A helix lined with charge is an awkward surface to grip. Here acidic and basic side chains alternate with small, greasy patches of alanine, valine and isoleucine, and a neighboring loop adds more acids before turning hydrophobic. A binder must pair the charges correctly while still covering the nonpolar ground between them. The target is the Streptomyces UPF0145 protein SAMN05444716_10488, of which the sequence below may be a single domain. The binder is a nanobody, a single antibody domain that makes contact mostly through three loops, CDR1, CDR2 and CDR3. Structures and outcomes alike are computed here; none has been measured.

Target sequence: MDIEDFGGGPSAEAEVLVVTTDDVPGRRVARVVGEVFGLTVRSRNLGSQIGSGIKSMFGGELRGLSKTLAETRAQAVERLIEQARARGANAVLAMRYEVSTADFGTEVCAYGTAVVLVDADS

Starting nanobody: QVQLVESGGGLVRTGGSLRLSCAASGSDLYGWRAKWYRQAPGLQREWIATITLEGKVTYASSVEGRFTGSRENEETVYLYLNNLEPEDTAVYYCEVRDLIGFQSYWGQGTQVTVSS

Folding the sequences together gives this model.
Amino acid sequence: MDIEDFGGGPSAEAEVLVVTTDDVPGRRVARVVGEVFGLTVRSRNLGSQIGSGIKSMFGGELRGLSKTLAETRAQAVERLIEQARARGANAVLAMRYEVSTADFGTEVCAYGTAVVLVDADS
Amino acid sequence: QVQLVESGGGLVRTGGSLRLSCAASGSDLYGWRAKWYRQAPGLQREWIATITLEGKVTYASSVEGRFTGSRENEETVYLYLNNLEPEDTAVYYCEVRDLIGFQSYWGQGTQVTVSS
Repeated sequence: MDIEDFGGGPSAEAEVLVVTTDDVPGRRVARVVGEVFGLTVRSRNLGSQIGSGIKSMFGGELRGLSKTLAETRAQAVERLIEQARARGANAVLAMRYEVSTADFGTEVCAYGTAVVLVDADS
Repeated sequence: QVQLVESGGGLVRTGGSLRLSCAASGSDLYGWRAKWYRQAPGLQREWIATITLEGKVTYASSVEGRFTGSRENEETVYLYLNNLEPEDTAVYYCEVRDLIGFQSYWGQGTQVTVSS
């Protein structure tokens, strides 16, 4: 029997649930902890930027950049989760990404509302 | 489309050491956490360590100081089992927790047996 879904062992690490919705079916917000975020900045690679500009002119998918941006999102989400956990939350609701580009590179911010969820029939 | 390979288990004497590995890859797997568990016969599965994407490791109190986790790269993590005792005998599992889709992938487990 797989019991990890509910943290059945005494040493099970609490999981922080992240959703883009305002609620989670079957759960209610017992406490709002506040806004949390995770920031990641990837430095600009001049050689990759030159190649990306050429491919953009021809309309093709820039798979190297797509992969790098996806990895950057994962890192931002990890940092978001750690901030939420450190503040005693078990969930982040309404998570969103903000992506910006500057001279130093690409910034990805994952942000949302950290909360404590409990079962709805309490 | 996630491929997950666990290895490193085996038979070792009391006081011995093993290195477990968990390697995961996939076309849509861009960042993940590893969670290590073990399950001895007749007991509940026990969480023992988490290795984050950036390489931070947290441990259950039952193994802290004897086990060491590390992330080699985006695809591979290790769990070093030191000063093994017969009570450490179990099937060890790696859960790959995807940070984008929030899905989990599990390996088949690797047997660790510690003899007197």

Numbering runs sequentially along each chain. In the starting model, binder Tyr30 and Arg33 (CDR1) meet the target helix at Lys67, Ala70 and Glu71, and at Glu78 and Glu82. Binder Leu53 and Glu54 (CDR2) and Leu99 and Ile100 (CDR3) lie further along it. Binder Lys35 and Arg97 pair with Glu15 on the target loop, and Phe102 covers Val18 and Val77. This design is the first template.

### Candidate 1: Leu99→Met with Phe102→Val

Binding verdict, Leu99→Met with Phe102→Val in the binder: predicted to be far worse. The template stays. Both residues sit in CDR3, where Leu99 rests against target Ala74 and Glu78 and Phe102 against Val18 and Val77. The variant yields no dependable pose, so its new contacts cannot be read. Valine is much smaller than phenylalanine and may leave the hydrophobic patch poorly covered, but the pair cannot be separated.

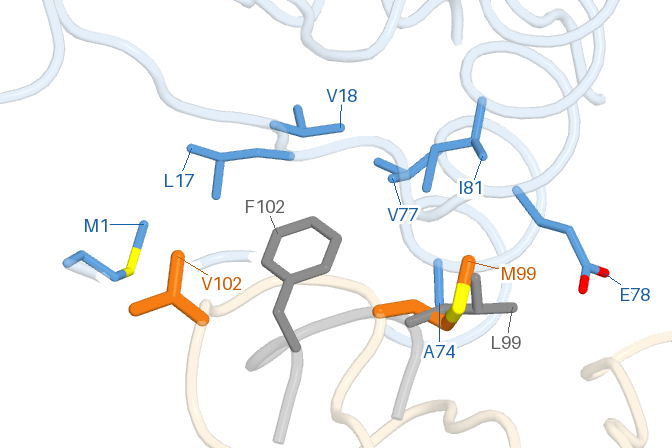
Leu99→Met and Phe102→Val near target Val18, Ala74, Val77 and Glu78, with the old side chains gray, the new ones orange and the target's residues blue. Here and below, any dashes link polar atoms that lie close in one sampled model; the description keeps to bonds found in a majority of the models.

### Candidate 2: Arg33→Lys

In this binder, Arg33→Lys is predicted to reduce binding sharply, and the template is kept. Arg33, in CDR1, forms salt bridges with target Glu78 and Glu82, despite having Arg85 nearby. Lysine preserves the positive charge, yet the model finds no reliable placement for the variant. A plausible reason is that arginine's broad, multi-pronged head group serves two acids better than lysine's single amine.

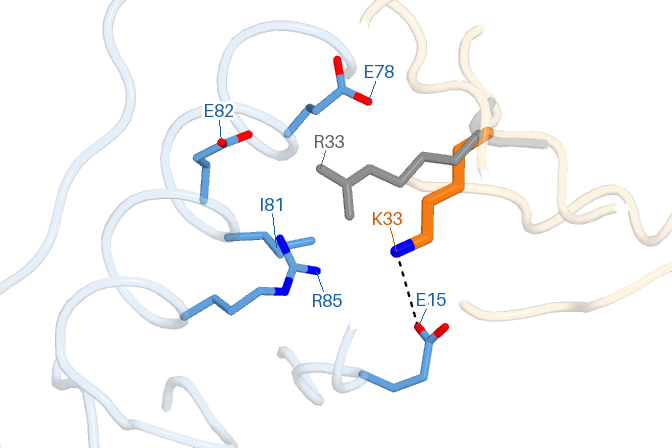
Arg33→Lys beside target Glu78, Glu82 and Arg85.

### Candidate 3: Tyr30→Arg with Lys35→Asn

Tyr30→Arg with Lys35→Asn likely disfavors complex formation, according to the prediction, so the template does not change. Both positions are in CDR1. Tyr30 lies over target Lys67, Ala70 and Glu71, while Lys35 makes a salt bridge with Glu15. The variant's pose is too uncertain to show what replaces these contacts. Losing the aromatic ring at position 30 may hurt, but asparagine at 35 changes at the same time.

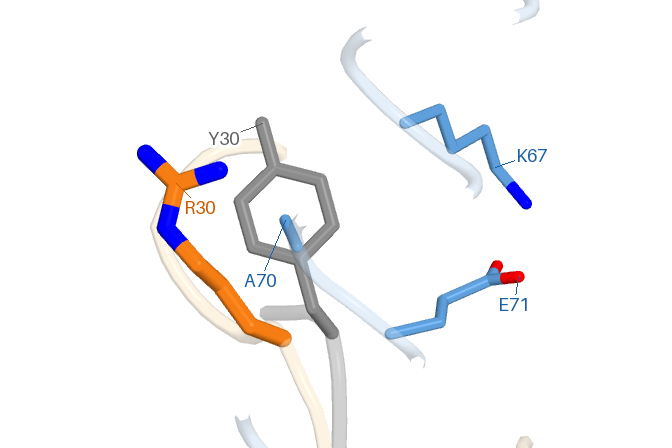
Tyr30→Arg laid onto the template's pose, near target Lys67, Ala70 and Glu71.

### Candidate 4: Thr52→Asn

The Thr52→Asn variant's predicted grip on the target is about the same as before, neither tighter nor looser. The mutation is not carried forward. Thr52, in CDR2, makes only slight contact with target Glu78 and Glu82. Asparagine settles against Glu78, and binder Glu54 now also lies against Arg79. These modest gains bring no predicted benefit, and the contacts do not explain why.

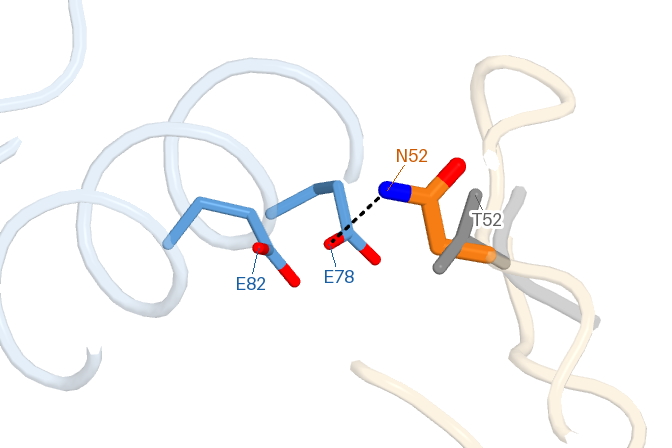
Thr52→Asn beside target Glu78 and Glu82.

### Candidate 5: Tyr30→Leu with Leu53→Ile

Binding verdict, Tyr30→Leu with Leu53→Ile in the binder: far worse, by prediction. The template remains in place. Tyr30 covers target Lys67, Ala70 and Glu71. Leu53, in CDR2, rests against Ala74, Gln75 and Glu78, and its backbone hydrogen-bonds to Glu78. No trustworthy pose emerges for the variant. Leucine keeps position 30 greasy but lacks the ring and hydroxyl of tyrosine, which may matter; the share due to isoleucine is unknown.

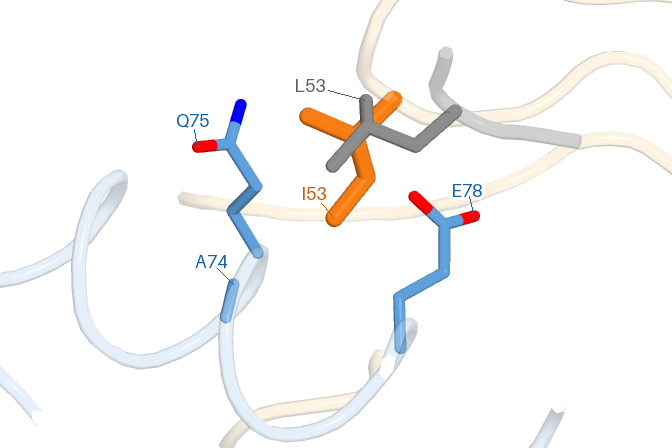
Leu53→Ile near target Ala74, Gln75 and Glu78.

### Candidate 6: Lys35→Tyr

In this binder, Lys35→Tyr is predicted to boost binding, and it is carried into the new template. The salt bridge from Lys35 to target Glu15 gives way to a hydrogen bond from Tyr35 to the same acid. The pose shifts: binder Arg33 now also lies against Glu78 and Ile81, and framework residue Trp47 trades Ala12 for Pro10. Tyrosine can answer an acid with its polar hydroxyl while adding aromatic surface, which may be why the lost charge is affordable.

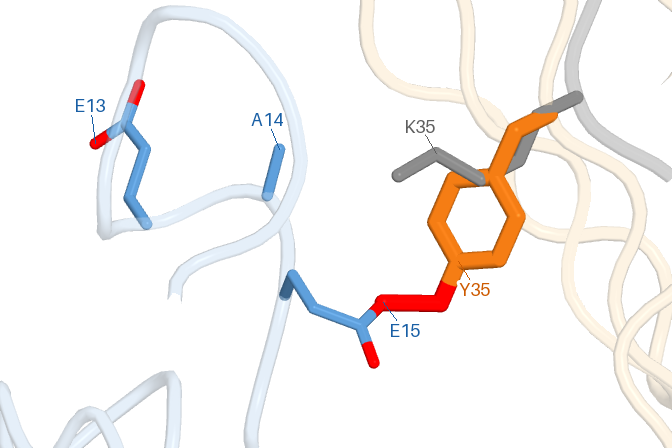
Lys35→Tyr beside target Glu13, Ala14 and Glu15.

### Candidate 7: Tyr30→Gln with Thr50→Phe

Tyr30→Gln with Thr50→Phe likely disfavors complex formation, and the predicted loss is large. The template is unchanged. Tyr30 still covers target Lys67, Ala70 and Glu71, whereas Thr50, in CDR2, has only a glancing contact with Ala14. The variant's pose cannot be trusted, so its contacts are unknown. Glutamine is polar but has no aromatic surface, a possible weakness; bulky Phe50 could equally be at fault.

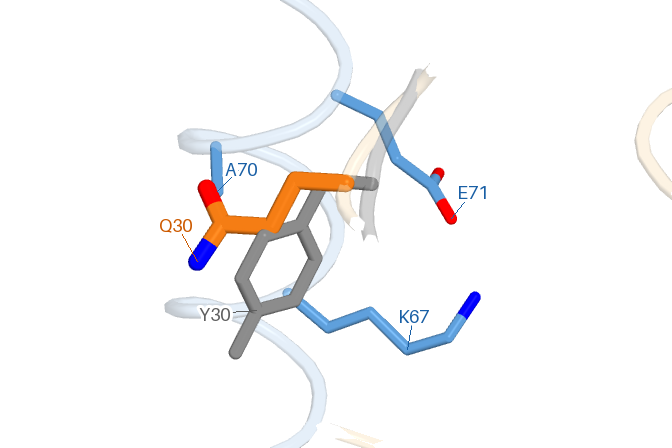
Tyr30→Gln laid onto the template's pose, near target Lys67, Ala70 and Glu71.

### Candidate 8: Thr52→Asn with Ser104→Val

The Thr52→Asn, Ser104→Val variant's grip on the target is predicted to be tighter than before, and both mutations enter the template. In the current pose Thr52 already lies against target Glu78. Asn52 keeps that contact and adds hydrogen bonds to Glu78 and Glu82, a sensible use of a polar side chain between two acids. Position 104, in CDR3, has no lasting target contact before or after. Trp47 loses Pro10. Because Thr52→Asn alone is neutral in the earlier template, the credit stays open.

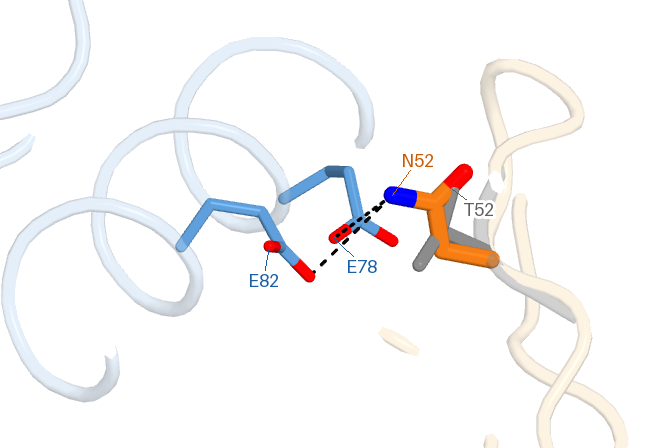
Thr52→Asn beside target Glu78 and Glu82.

### Candidate 9: Tyr30→Asp

Binding verdict, Tyr30→Asp in the binder: far worse, the model predicts. The template holds. Asp30 gains a salt bridge with target Lys67 and still touches Ala70 and Glu71. The backbone of binder Leu29 also hydrogen-bonds to Lys67, and Phe102 reaches Leu17. Against this, Arg33 no longer lies against Glu78 and Ile81, and Trp47 loses Glu13. One new ion pair evidently does not compensate in the model, perhaps because aspartate is small and has no ring.

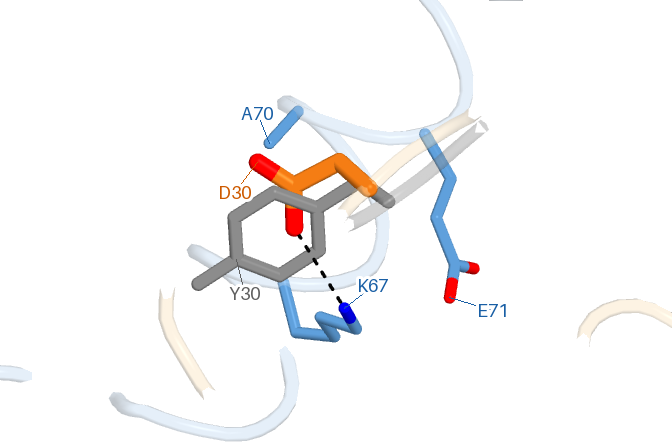
Tyr30→Asp beside target Lys67, Ala70 and Glu71.

### Candidate 10: Glu54→Asp with Thr58→Tyr

In this binder, Glu54→Asp with Thr58→Tyr is predicted to reduce binding, so neither mutation is kept. Both lie in CDR2. Glu54 hydrogen-bonds to target Gln75 and forms a salt bridge with Arg79. Asp54 has neither contact; its backbone hydrogen-bonds to Glu78, while its like charge sits close to that acid. Thr58 only brushes Glu13, but Tyr58 hydrogen-bonds to Glu82 and lies against Glu82 and Arg85. The pose shifts, with Phe102 reaching Met95, Trp47 losing Glu13 and Asn52 losing its hydrogen bond to Glu78. Aspartate's shorter side chain may explain the lost salt bridge, though the pair is tested only together.

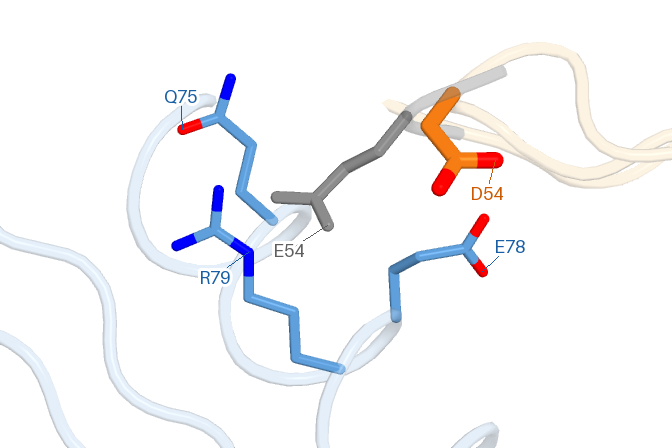
Glu54→Asp near target Gln75, Glu78 and Arg79.

### Candidate 11: Phe102→Leu

Phe102→Leu likely disfavors complex formation in the model's estimate, and the template is retained. Phe102 covers target Val18 and Val77; Leu102 only skims Leu17 and Val18. Arg33 gains a salt bridge with Glu13, which does not rescue the variant. Leucine is hydrophobic too, so the likelier shortfall is its smaller, ringless side chain.

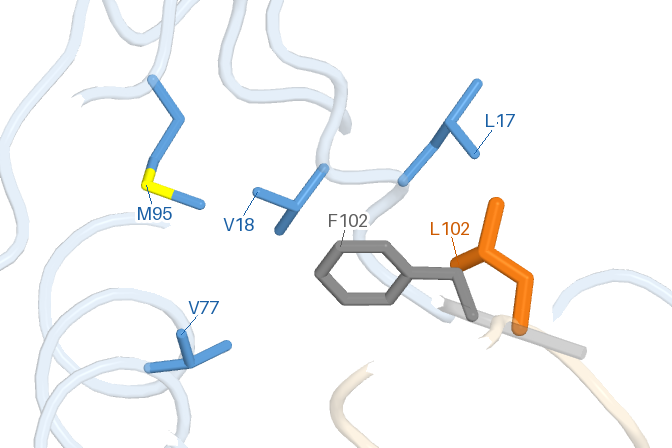
Phe102→Leu near target Leu17, Val18, Val77 and Met95.

### Candidate 12: Arg33→Pro

The Arg33→Pro variant's predicted grip on the target is far looser than before. The template is not altered. Arg33 holds target Glu78 and Glu82 through salt bridges and lies against Glu78 and Ile81. Proline offers no charge to either acid, a probable reason for the loss. The variant has no well-defined pose from which to read replacement contacts.

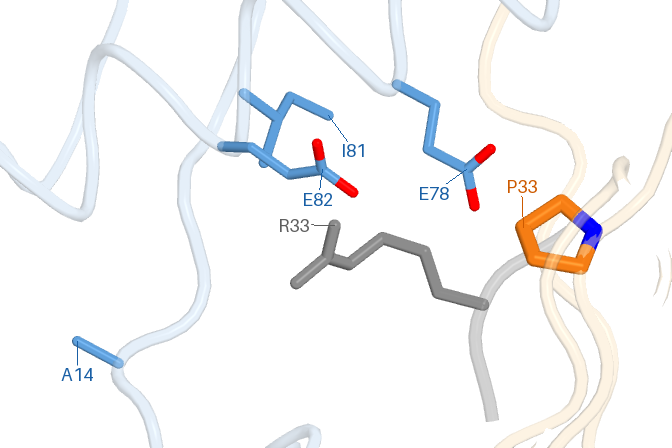
Arg33→Pro beside target Glu78, Ile81 and Glu82.

### Candidate 13: Arg33→Phe with Leu99→Arg

Binding verdict, Arg33→Phe with Leu99→Arg in the binder: predicted to be far worse. The template survives intact. The mutations remove the positive charge that meets target Glu78 and Glu82, and place a new one at position 99, where leucine lies against Ala74 and Glu78. The model gives no dependable pose. Phe33 cannot form salt bridges with the acids, which may be costly, but the effect of Arg99 is not isolated.

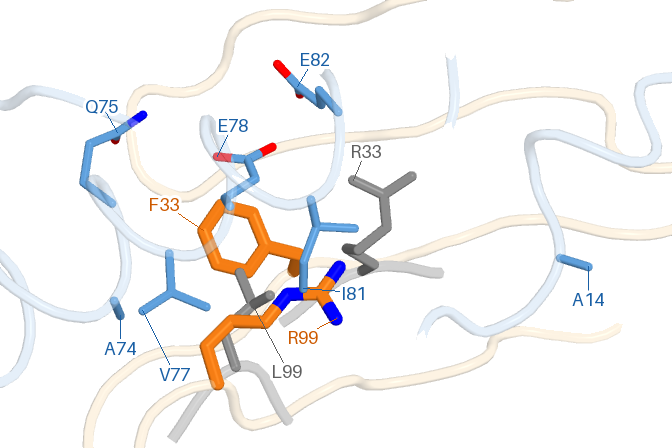
Arg33→Phe and Leu99→Arg near target Ala74, Glu78, Ile81 and Glu82.

### Candidate 14: Thr58→Tyr with Ile100→Leu

In this binder, Thr58→Tyr with Ile100→Leu is predicted to boost binding, and both mutations join the template. Thr58 makes only faint contact with target Glu13, whereas Tyr58 hydrogen-bonds to Glu82 and Arg85 and lies against both. In CDR3, Leu100 keeps Ile100's contacts with Arg73 and Ala74 and adds Ala70. The side chain of Tyr35 also hydrogen-bonds to the backbone of Ala14. Trp47 loses Glu13, and Lys56 loses a salt bridge with Glu82. Tyrosine's mix of ring and hydroxyl plausibly suits this charged stretch, but the two mutations share the credit.

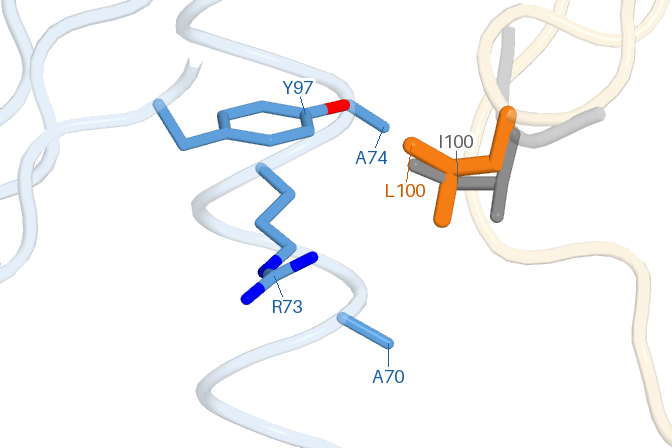
Ile100→Leu near target Ala70, Arg73, Ala74 and Tyr97.

### Candidate 15: Tyr30→Asp with Asn52→Tyr

Tyr30→Asp with Asn52→Tyr likely disfavors complex formation, again with a large predicted loss. The template stands. Tyr30 covers target Lys67, Ala70 and Glu71; Asn52 lies against Glu78 and hydrogen-bonds to Glu82. No usable pose shows what the replacements do. Tyr30→Asp alone is also far worse in an earlier template, so it may account for much of the loss. The effect of Tyr52 remains unknown.

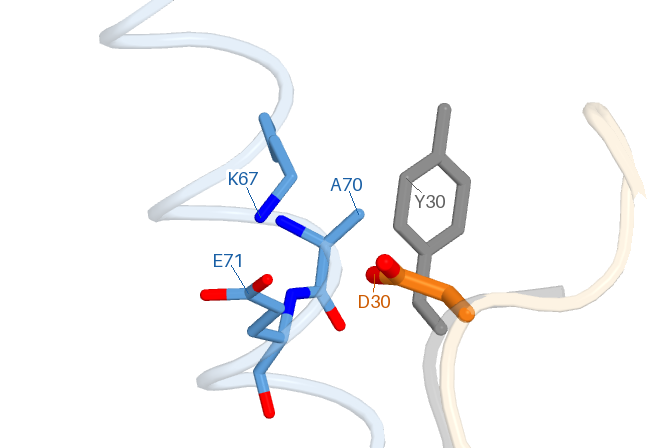
Tyr30→Asp laid onto the template's pose, near target Lys67, Ala70 and Glu71.

### Candidate 16: Leu100→Lys

The Leu100→Lys variant's grip on the target is predicted to be far looser than before, and the template keeps its leucine. Leu100 rests against target Ala70, Arg73 and Ala74. Lys100 loses all three and only grazes Val77 and Tyr97. The pose shifts: Trp47 picks up Gly9, but Arg33 no longer lies against Glu78 and Ile81, and Tyr35 loses its hydrogen bond to the backbone of Ala14. A positive charge is a poor match for alanines beside an arginine, which probably contributes.

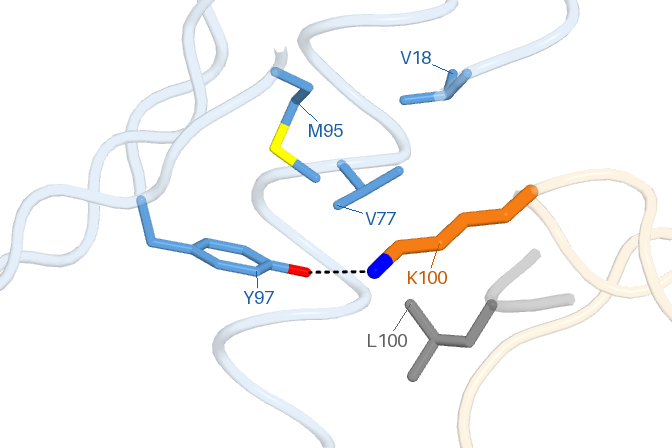
Leu100→Lys near target Val18, Val77, Met95 and Tyr97, with the template laid onto the variant's pose.

### Candidate 17: Glu95→Arg with Phe102→His

Binding verdict, Glu95→Arg with Phe102→His in the binder: improved, by prediction. Both mutations are carried forward. Glu95, in CDR3, has no lasting target contact, while Arg95 forms a salt bridge with target Glu15. His102 keeps Val18 but gives up Val77. As the pose shifts, Trp47 meets Glu13 and the side chain of Arg97 hydrogen-bonds to the backbone of Val16; Tyr35 loses its hydrogen bond to the backbone of Ala14. Replacing an acid with a base near Glu15 is electrostatically sensible, though the pair does not reveal how much histidine helps or costs.

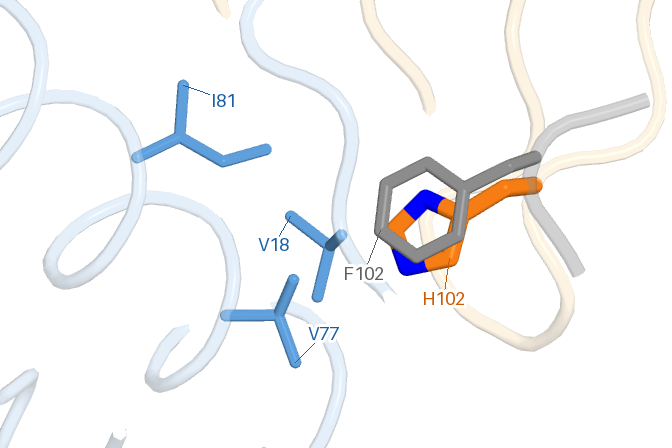
Phe102→His near target Val18, Val77 and Ile81.

### Candidate 18: Glu54→Asn with Leu99→Pro

In this binder, Glu54→Asn with Leu99→Pro is predicted to reduce binding by a wide margin, leaving the template as it is. Asn54 barely reaches target Gln75 and loses the salt bridge with Arg79, as expected for an uncharged side chain. Pro99 retains Ala74 but not Glu78. In the shifted pose Trp47 meets Pro10 and Asn52 hydrogen-bonds to Glu78. Meanwhile Arg33 loses Ile81 and its salt bridge with Glu82, and Tyr35 no longer lies against Glu15. The two mutations cannot be ranked.

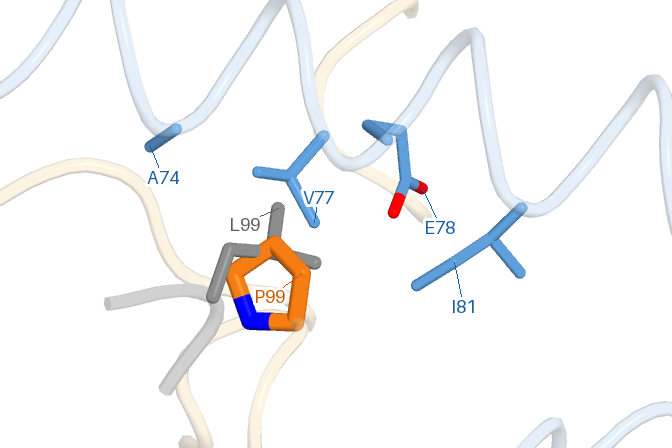
Leu99→Pro near target Ala74, Val77, Glu78 and Ile81.

### Candidate 19: Tyr30→His with Arg33→Met

Tyr30→His with Arg33→Met likely disfavors complex formation, with a large predicted loss, and the template is unchanged. His30 keeps target Ala70 and Glu71 but loses Lys67. Met33 has only weak contact with Glu78 and Ile81, and being uncharged it cannot replace the salt bridges to Glu78 and Glu82, a likely handicap. The pose shifts: Tyr37 hydrogen-bonds to Glu15 in place of Tyr35, Trp47 exchanges Ala12 and Glu13 for Ala14, and Asn52 hydrogen-bonds to Glu78. The part played by histidine is not isolated.

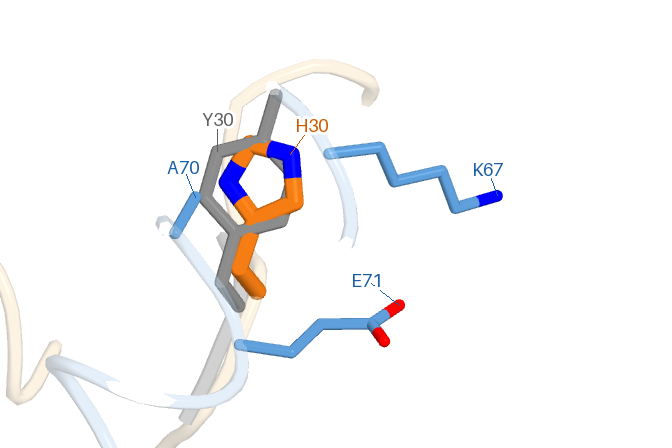
Tyr30→His beside target Lys67, Ala70 and Glu71.

### The resulting design

The best design overall is the template that emerges from Candidate 17. It combines Lys35→Tyr, Thr52→Asn, Thr58→Tyr, Glu95→Arg, Ile100→Leu, Phe102→His and Ser104→Val, and its predicted binding is far better than that of the starting nanobody.

Final nanobody: QVQLVESGGGLVRTGGSLRLSCAASGSDLYGWRAYWYRQAPGLQREWIATINLEGKVYYASSVEGRFTGSRENEETVYLYLNNLEPEDTAVYYCRVRDLLGHQVYWGQGTQVTVSS

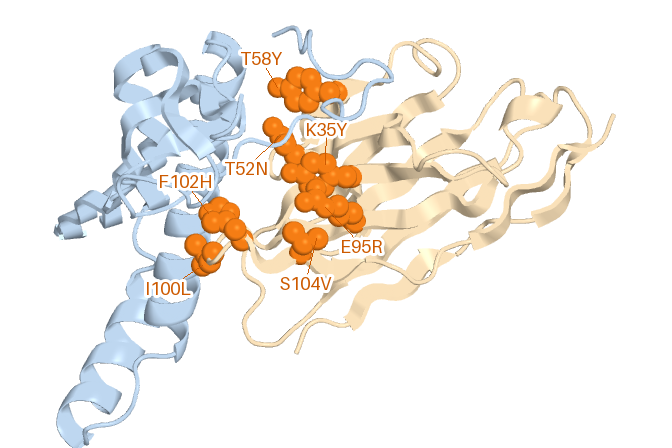
The whole final complex, with the target pale blue, the binder pale orange and the side chains that differ from the start shown as orange spheres.

### What this target wants from a binder

The predictions favor an arginine at binder position 33, facing target Glu78 and Glu82. Lysine and proline each fail there alone, and phenylalanine and methionine fail in pairs, so positive charge seems necessary but not sufficient. They also favor tyrosine at position 30, over Lys67, Ala70 and Glu71. Aspartate fails there alone despite gaining a salt bridge; the other replacements appear only in losing pairs.

Near Glu15, tyrosine at position 35 is the clearest single gain, and arginine at 95 adds a matching charge within a successful pair. Along the helix, polar side chains that can hydrogen-bond suit Glu82: asparagine at 52 and tyrosine at 58. Their support is qualified, since asparagine alone is neutral at first and tyrosine appears in one losing and one winning pair. Glutamate at 54, paired with Arg79, looks worth keeping, although aspartate and asparagine are tested only alongside other changes.

The nonpolar ground calls for hydrophobic side chains. Leucine at 100 suits Ala70 and Ala74, and lysine there is strongly disfavored. Leucines at 53 and 99 are prudent to retain, but their replacements are never tested alone. At 102, beside Val18, a ring seems preferable: leucine alone is worse, while histidine succeeds in company with Arg95.

What to avoid, then, is charge placed over the alanines, loss of the arginine at 33, and trading the tyrosine at 30 for a single new ion pair. A new contact is not a gain in itself; the predictions reward it only when the rest of the interface holds.